Scientist: The target is the protein component of ribonuclease P from Eubacteriales: MERLKKNYQYQYVYKNGVSASDKYFTVIAAKSGGGPRFGFSVSKKYGKAVARNRLRRRLKECCRLLSPCIRAGFAFVVIPHAPAEDFSEIKKSLTALFKRHKAWIGEECES

The starting design is a nanobody: DVQLVESGGGLVQPGGSLRLSCAASESISSIPRMAWYRQGPGEQRELVAVIVGRYFEFYADSVKGRFTISRDNAKNMVYLLMSNLRPEDTAVYYCNRDPRSPWGQGTQVTVSS

The predicted pose of the binder on its target:
Amino acid sequence: MERLKKNYQYQYVYKNGVSASDKYFTVIAAKSGGGPRFGFSVSKKYGKAVARNRLRRRLKECCRLLSPCIRAGFAFVVIPHAPAEDFSEIKKSLTALFKRHKAWIGEECES
Amino acid sequence: DVQLVESGGGLVQPGGSLRLSCAASESISSIPRMAWYRQGPGEQRELVAVIVGRYFEFYADSVKGRFTISRDNAKNMVYLLMSNLRPEDTAVYYCNRDPRSPWGQGTQVTVSS
């Protein structure tokens, strides 16, 4: 799984991206060359450092699992804005948001 | 269709402050992402700040530490508090939910020495 690591990569997505949201997450998606890339932006105001790092790790794992089902040509930033603790709920939510961005590779990833 | 009307612009001295307002025609509680953009004379529109939900904020490097984005869902308002203004901040300021949504007329901010 490729990741956004540098500030300018996040800035590009914030400037040019379109948002899809549900009660847990906003996913901002922008067209970008190459394989799908994922960034994770967990605000310090979301909670304490331990909670933020735990959520970040769960989001990374979820996107790693979903990555084979996501088409190339996009950069994404995942922004949590409500508590999400159940991994099954996280996966269901992010799957739906990637589908709303028309980034989902349908048949081989049926679930 | 949410209509967004920007206001609060004006003429201000360098080092001064302004608060821009963005009034929404409908509830913004269901619109997690709101942003401010600006366009200076002869320039392309650039991102200034983003707010997502209650807590996530992002700022362009050129305004970080000087500008604060906020929202009041009960009043259907988004704000941009600008402080320590510089001539380079002169632009028409726009609020929007994302770049593909229709743009309003904006509000002019002029910082003159």
């Amino acid at each position: 799984m490729e990741r956004l690591k540098k500030n300018y990569q996040y800035q590009y997505v914030y400037k040019n991206g379109v948002s899809a949201s549900d009660k847990y997450f906003t996913v901002i998606a922008a067209k970008s060359g190459g394989g799908p890339r994922f960034g994770f932006s967990v605000s310090k105001k979301y909670g304490k450092a331990v909670a933020r790092n735990r959520l970040r790790r769960r989001l990374k794992e979820c996107c790693r699992l979903l990555s084979p089902c996501i088409r190339a040509g996009f950069a994404f930033v995942v922004i949590p804005h409500a508590p999400a603790e159940d991994f099954s709920e996280i996966k269901k939510s992010l799957t739906a948001l990637f589908k709303r961005h028309k980034a989902w590779i349908g048949e081989e990833c049926e679930s | 269709d949410v209509q967004l009307v920007e206001s609060g612009g004006g003429l201000v001295q360098p080092g001064g402050s302004l608060r821009l307002s963005c009034a929404a025609s409908e509830s913004i509680s269901s619109i997690p992402r709101m942003a401010w953009y600006r366009q200076g004379p002869g320039e392309q529109r650039e991102l200034v700040a983003v707010i997502v939900g209650r807590y996530f904020e992002f700022y362009a490097d050129s305004v970080k530490g000087r500008f604060t984005i906020s929202r009041d869902n009960a009043k259907n308002m988004v704000y941009l508090l600008m402080s320590n203004l510089r001539p380079e901040d002169t632009a028409v300021y726009y609020c929007n939910r994302d770049p593909r949504s229709p743009w309003g007329q904006g509000t002019q901010v002029t910082v003159s020495s």

How does it sit, numbering each chain sequentially?

Colleague: All structures and outcomes here are computed, not measured. The binder's CDR2 lays V52 on target T26 and I79, F56 on Y14, S41 and I79, and F58 on Q11 and Y14. CDR1 reaches target Y14, S19 and S21, while CDR3 covers N16 and V18. The binder's framework Y37 and L47 meet target K15.

Scientist: Take R33I/Y55K/D98W/P99Q. Binder R33 touches target Y14 and S19, Y55 touches S43 and K45, D98 meets V18, and P99 meets N16. Does this design bind worse than the start?

Colleague: Yes, it is predicted to be far worse, with no reliable placement. No single mutation can be blamed.

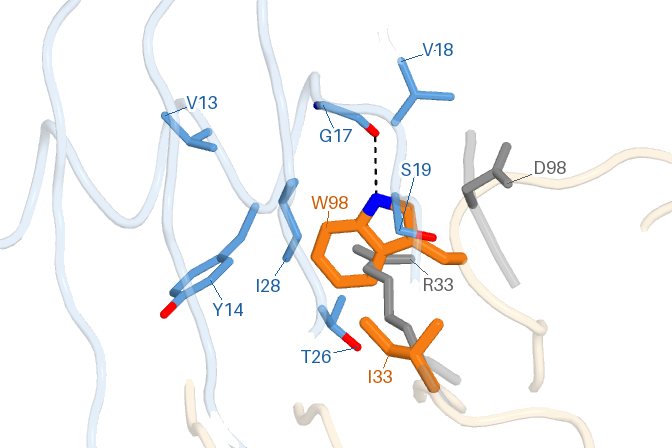
D98W and R33I near target Y14, V18 and S19, with old side chains gray, new ones orange and target residues blue. These views use one predicted model apiece and draw its polar contacts as dashes; the text goes by what most predictions agree on, which may be fewer bonds.

Scientist: Suppose someone swaps in Y55Q/F56Q/D98T/R100M, replacing the binder's rings against target K45, Y14 and I79, and its contacts with V18. Is that an upgrade?

Colleague: No, a large predicted downgrade, without a trustworthy pose. Losing aromatic packing may contribute.

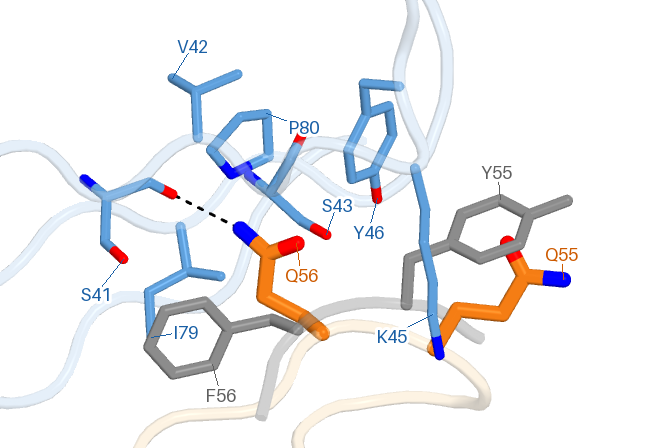
F56Q and Y55Q near target S41, K45 and I79.

Scientist: Binder P32 rests on target S21. Does P32S bind less or more avidly?

Colleague: More avidly, by prediction, making it the running best. Serine hydrogen-bonds to target T26, which proline's side chain cannot do, and that probably explains the gain.

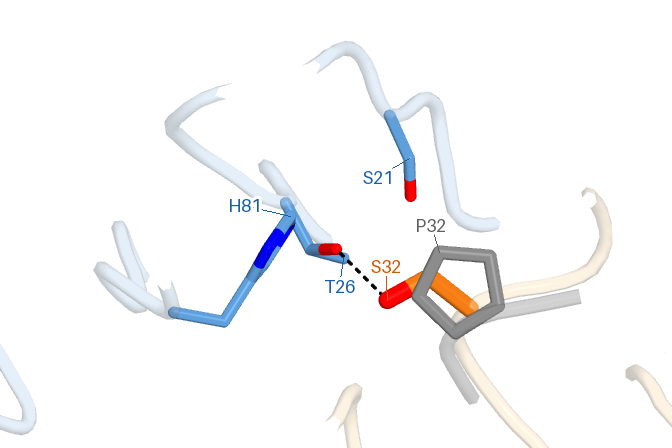
P32S near target S21, T26 and H81.

Scientist: Binder V52 sits against target T26 and I79. Is V52S worse than the running best?

Colleague: Yes, far worse in the prediction, with no convincing placement. A small polar side chain likely covers this greasy patch poorly.

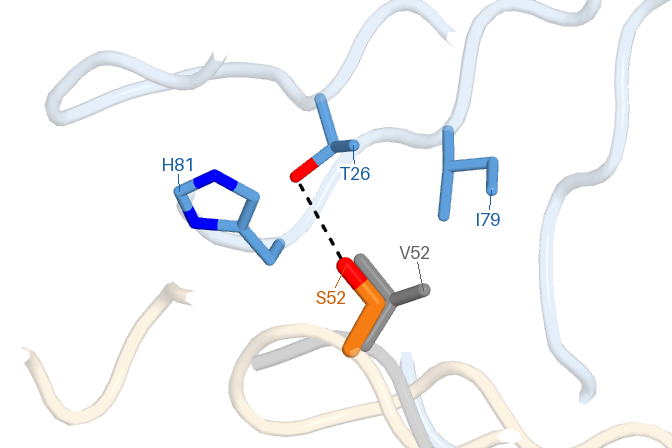
V52S near target T26, I79 and H81.

Scientist: Binder R33 hydrogen-bonds to the target's Y14 backbone and touches S19. Would R33M be an upgrade?

Colleague: No, more of a wash, as modelled. Methionine lies against target S19 and I28, perhaps offsetting the lost hydrogen bond. Binder E57 also loses its salt bridge to target K45, and Y55 its contacts with Y46 and H81.

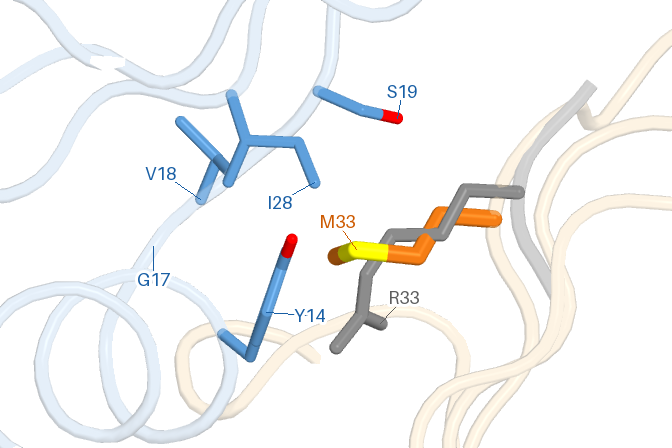
R33M near target Y14, S19 and I28.

Scientist: Binder D98 and P99 cover target V18 and N16. Does D98S/P99R bind less or more avidly?

Colleague: Far less avidly, the prediction says, and the pose is uncertain. Proline may hold CDR3 in shape, but neither mutation is isolated.

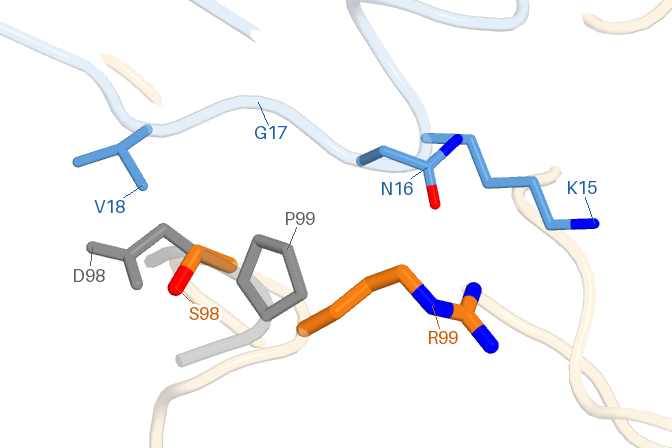
P99R and D98S near target K15, N16 and V18.

Scientist: Binder Y55 contacts target S43, K45, Y46 and H81, while F58 contacts Q11 and Y14. Is Y55L/F58D worse?

Colleague: No, it is predicted to be better and becomes the running best. Leucine keeps tyrosine's contacts, and aspartate still touches target Y14. Binder Y37 gains packing against target K15, V50 meets Y14, and Y59's backbone hydrogen-bonds to Q11. The interface may settle closer, though neither mutation earns sole credit.

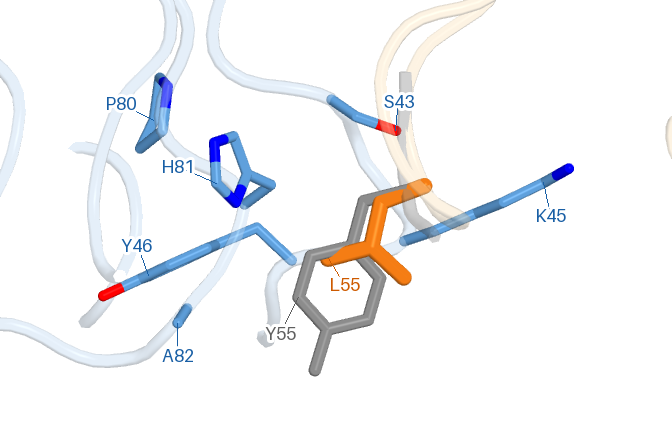
Y55L near target S43, K45, Y46 and H81.

Scientist: Consider S32T/R33M/V52I/Y59N. Binder S32, R33 and Y59 hydrogen-bond to target T26, Y14 and Q11 respectively, and V52 touches T26 and I79. An upgrade?

Colleague: No, a large computed downgrade, with no dependable pose. Position 52 might need valine's size as well as its greasiness, but the other mutations cloud that inference.

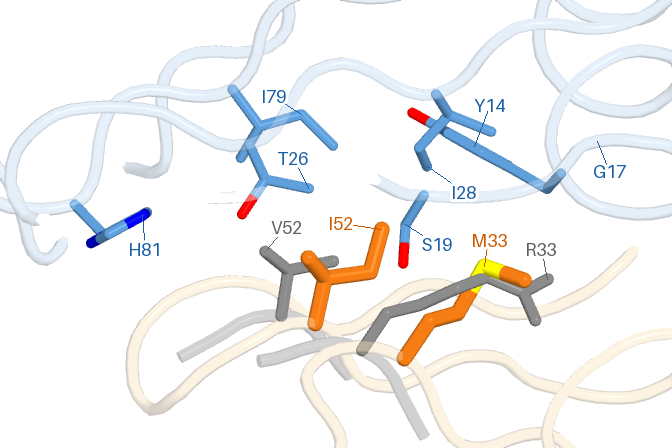
R33M and V52I near target S19, T26 and I79.

Scientist: Binder E57 forms a salt bridge with target K45. Does E57D bind less or more avidly?

Colleague: About equally, as predicted. The shorter acid only grazes K45, suggesting the bridge is dispensable. The running best stands.

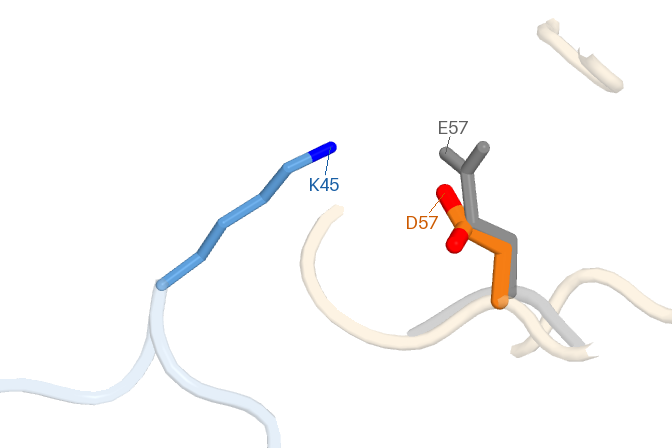
E57D near target K45.

Scientist: Binder S32 and V52 meet target T26, L55 lies along K45, Y46 and H81, and D58 touches Y14. Is S32N/V52S/L55A/D58E worse?

Colleague: Yes, predicted binding is far worse, and its placement is unresolved. V52S, already damaging alone, is a likely contributor.

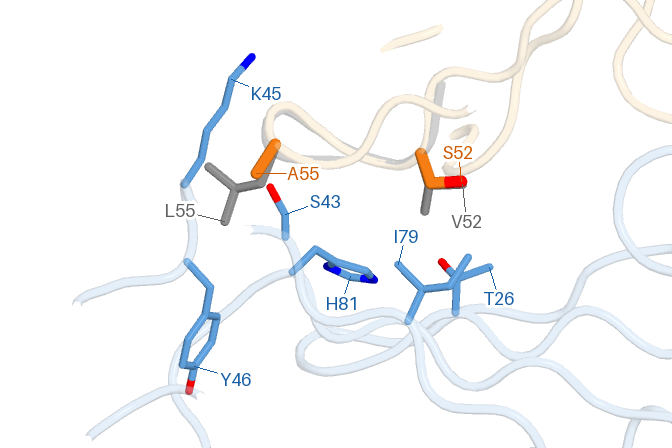
L55A and V52S, overlaid on the earlier design's pose, near target T26, K45 and I79.

Scientist: The binder's own I28 makes no lasting target contact. Would I28L be an upgrade?

Colleague: No, a predicted wash. Leucine finds no steady contact either, which probably explains it.

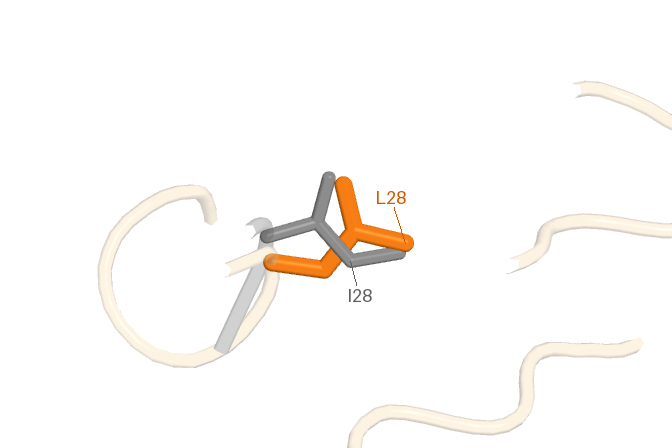
Binder I28L, with no target residue close enough to draw.

Scientist: Binder F56 nestles against target Y14, S41, S43 and I79. Does F56W bind less or more avidly?

Colleague: About equally in the model, so phenylalanine stays. Tryptophan keeps those contacts and hydrogen-bonds to S41, but binder L55 loses target Y46 and H81, possibly cancelling the gain.

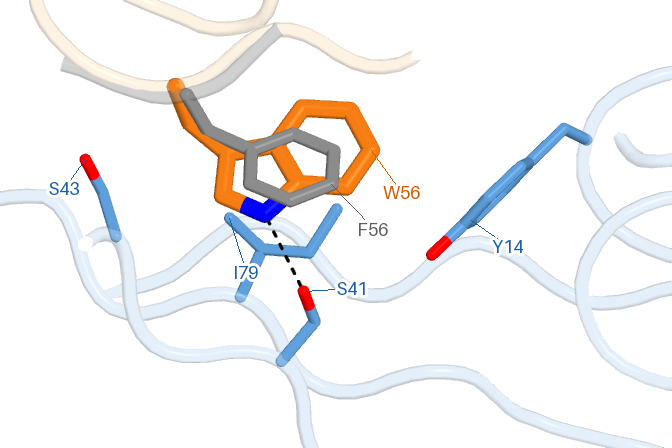
F56W near target Y14, S41, S43 and I79.

Scientist: Take R33M/E57D/R100Q/S101N. Binder R33 contacts target Y14 and S19, E57 pairs with K45, R100 touches V18, and S101 has no steady partner. Is this worse?

Colleague: No, it is predicted to be better, and is the new running best. Binder M33 packs against target V18, S19 and I28, Q100 keeps V18, D57 skims K45, and N101 stays unengaged. Binder S32 adds packing against target T26, and the binder's R45 backbone bonds to K15. R33M and E57D were each neutral in earlier designs, so the gain may come from CDR3 or the combination. Shedding arginines could suit this lysine-rich target.

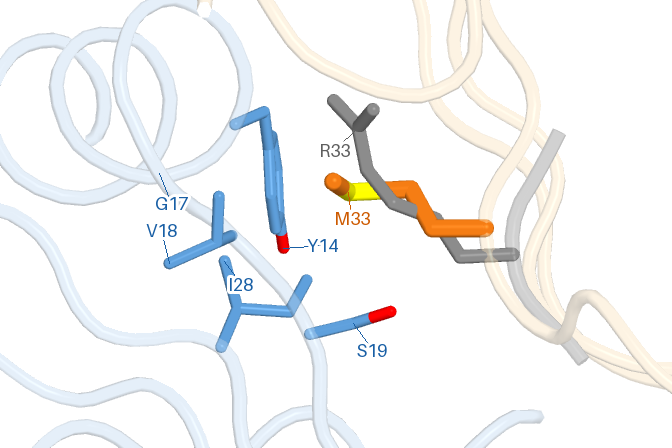
R33M near target V18, S19 and I28.

Scientist: Suppose F56I replaces the binder's ring against target Y14, S41, S43 and I79. An upgrade?

Colleague: No, a large predicted downgrade. Isoleucine keeps only S43 and I79. Binder M33 loses target V18 and Y59 its bond to Q11, though S32 gains one to S21. Since tryptophan is tolerated, spanning this site seems to take a broad aromatic ring.

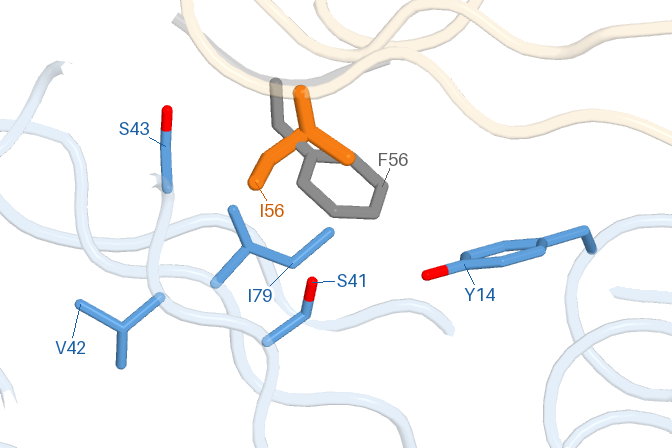
F56I near target Y14, S41, S43 and I79.

Scientist: Binder Y59 hydrogen-bonds through its backbone to target Q11. Does Y59S bind less or more avidly?

Colleague: About equally, by prediction. Serine hardly reaches Q11, so neither that bond nor the ring appears essential.

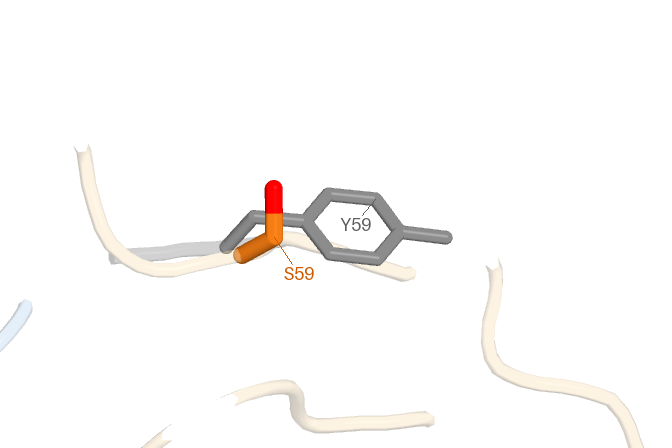
Binder Y59S, with no target residue near enough to show.

Scientist: Binder D58 touches target Y14, and P99 touches N16. Is D58S/P99Q worse?

Colleague: Yes, it is computed to be worse. Serine keeps target Y14 and hydrogen-bonds to Q11, while glutamine bonds to K15's backbone. But binder Y37 loses its bond and packing with K15, and M33 loses V18, which may outweigh those additions.

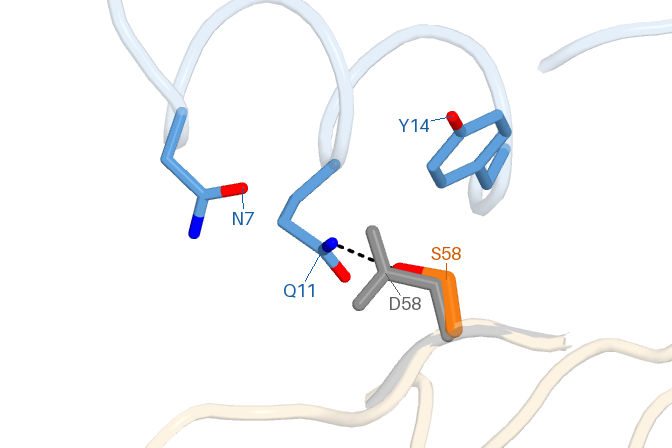
D58S near target N7, Q11 and Y14.

Scientist: Would D58N alone, at that contact with target Y14, be an upgrade?

Colleague: No, a wash in the prediction. Asparagine keeps Y14 and bonds to target Q11 as binder Y59 loses its own bond there, plausibly an even trade.

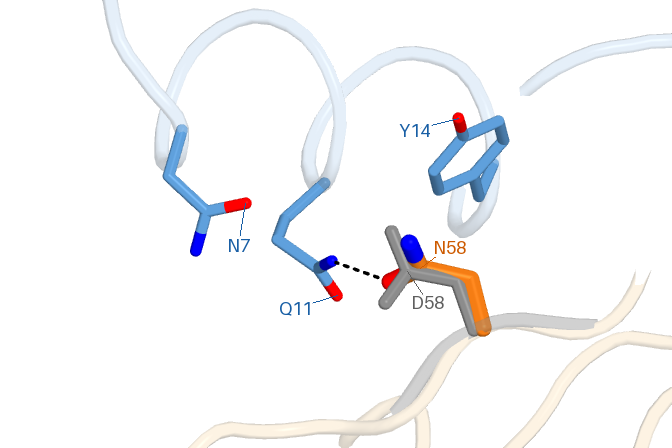
D58N near target N7, Q11 and Y14.

Scientist: Which design is best overall?

Colleague: The one carrying P32S/R33M/Y55L/E57D/F58D/R100Q/S101N. It has a confidently modelled interface and is predicted to bind far better than the start: DVQLVESGGGLVQPGGSLRLSCAASESISSISMMAWYRQGPGEQRELVAVIVGRLFDDYADSVKGRFTISRDNAKNMVYLLMSNLRPEDTAVYYCNRDPQNPWGQGTQVTVSS

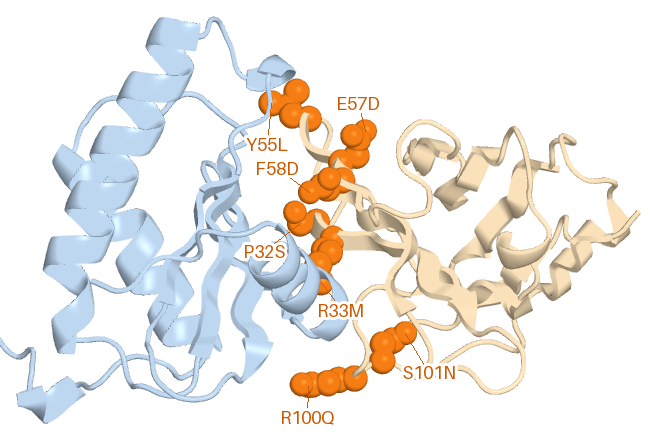
The final complex, target pale blue and binder pale orange, with side chains that differ from the start as orange spheres.

Scientist: What does this target want from a binder?

Colleague: The predictions favor an aromatic at binder position 56, spanning target Y14 to I79, and valine at 52 against T26 and I79. Around these, they favor serine at 32 to hydrogen-bond with target T26. Binder M33 over target V18, S19 and I28, L55 along K45 and Y46, and a small polar residue at 58 beside Y14 also suit, though their gains come only in combinations. Binder positions 28, 57 and 59 tolerate the substitutions tried.

They disfavor serine at 52 and losing the ring at 56. Every design changing binder D98 or P99 also fares worse, although none isolates either. They suggest preserving binder Y37's hold on target K15, and not trading existing packing for extra hydrogen bonds.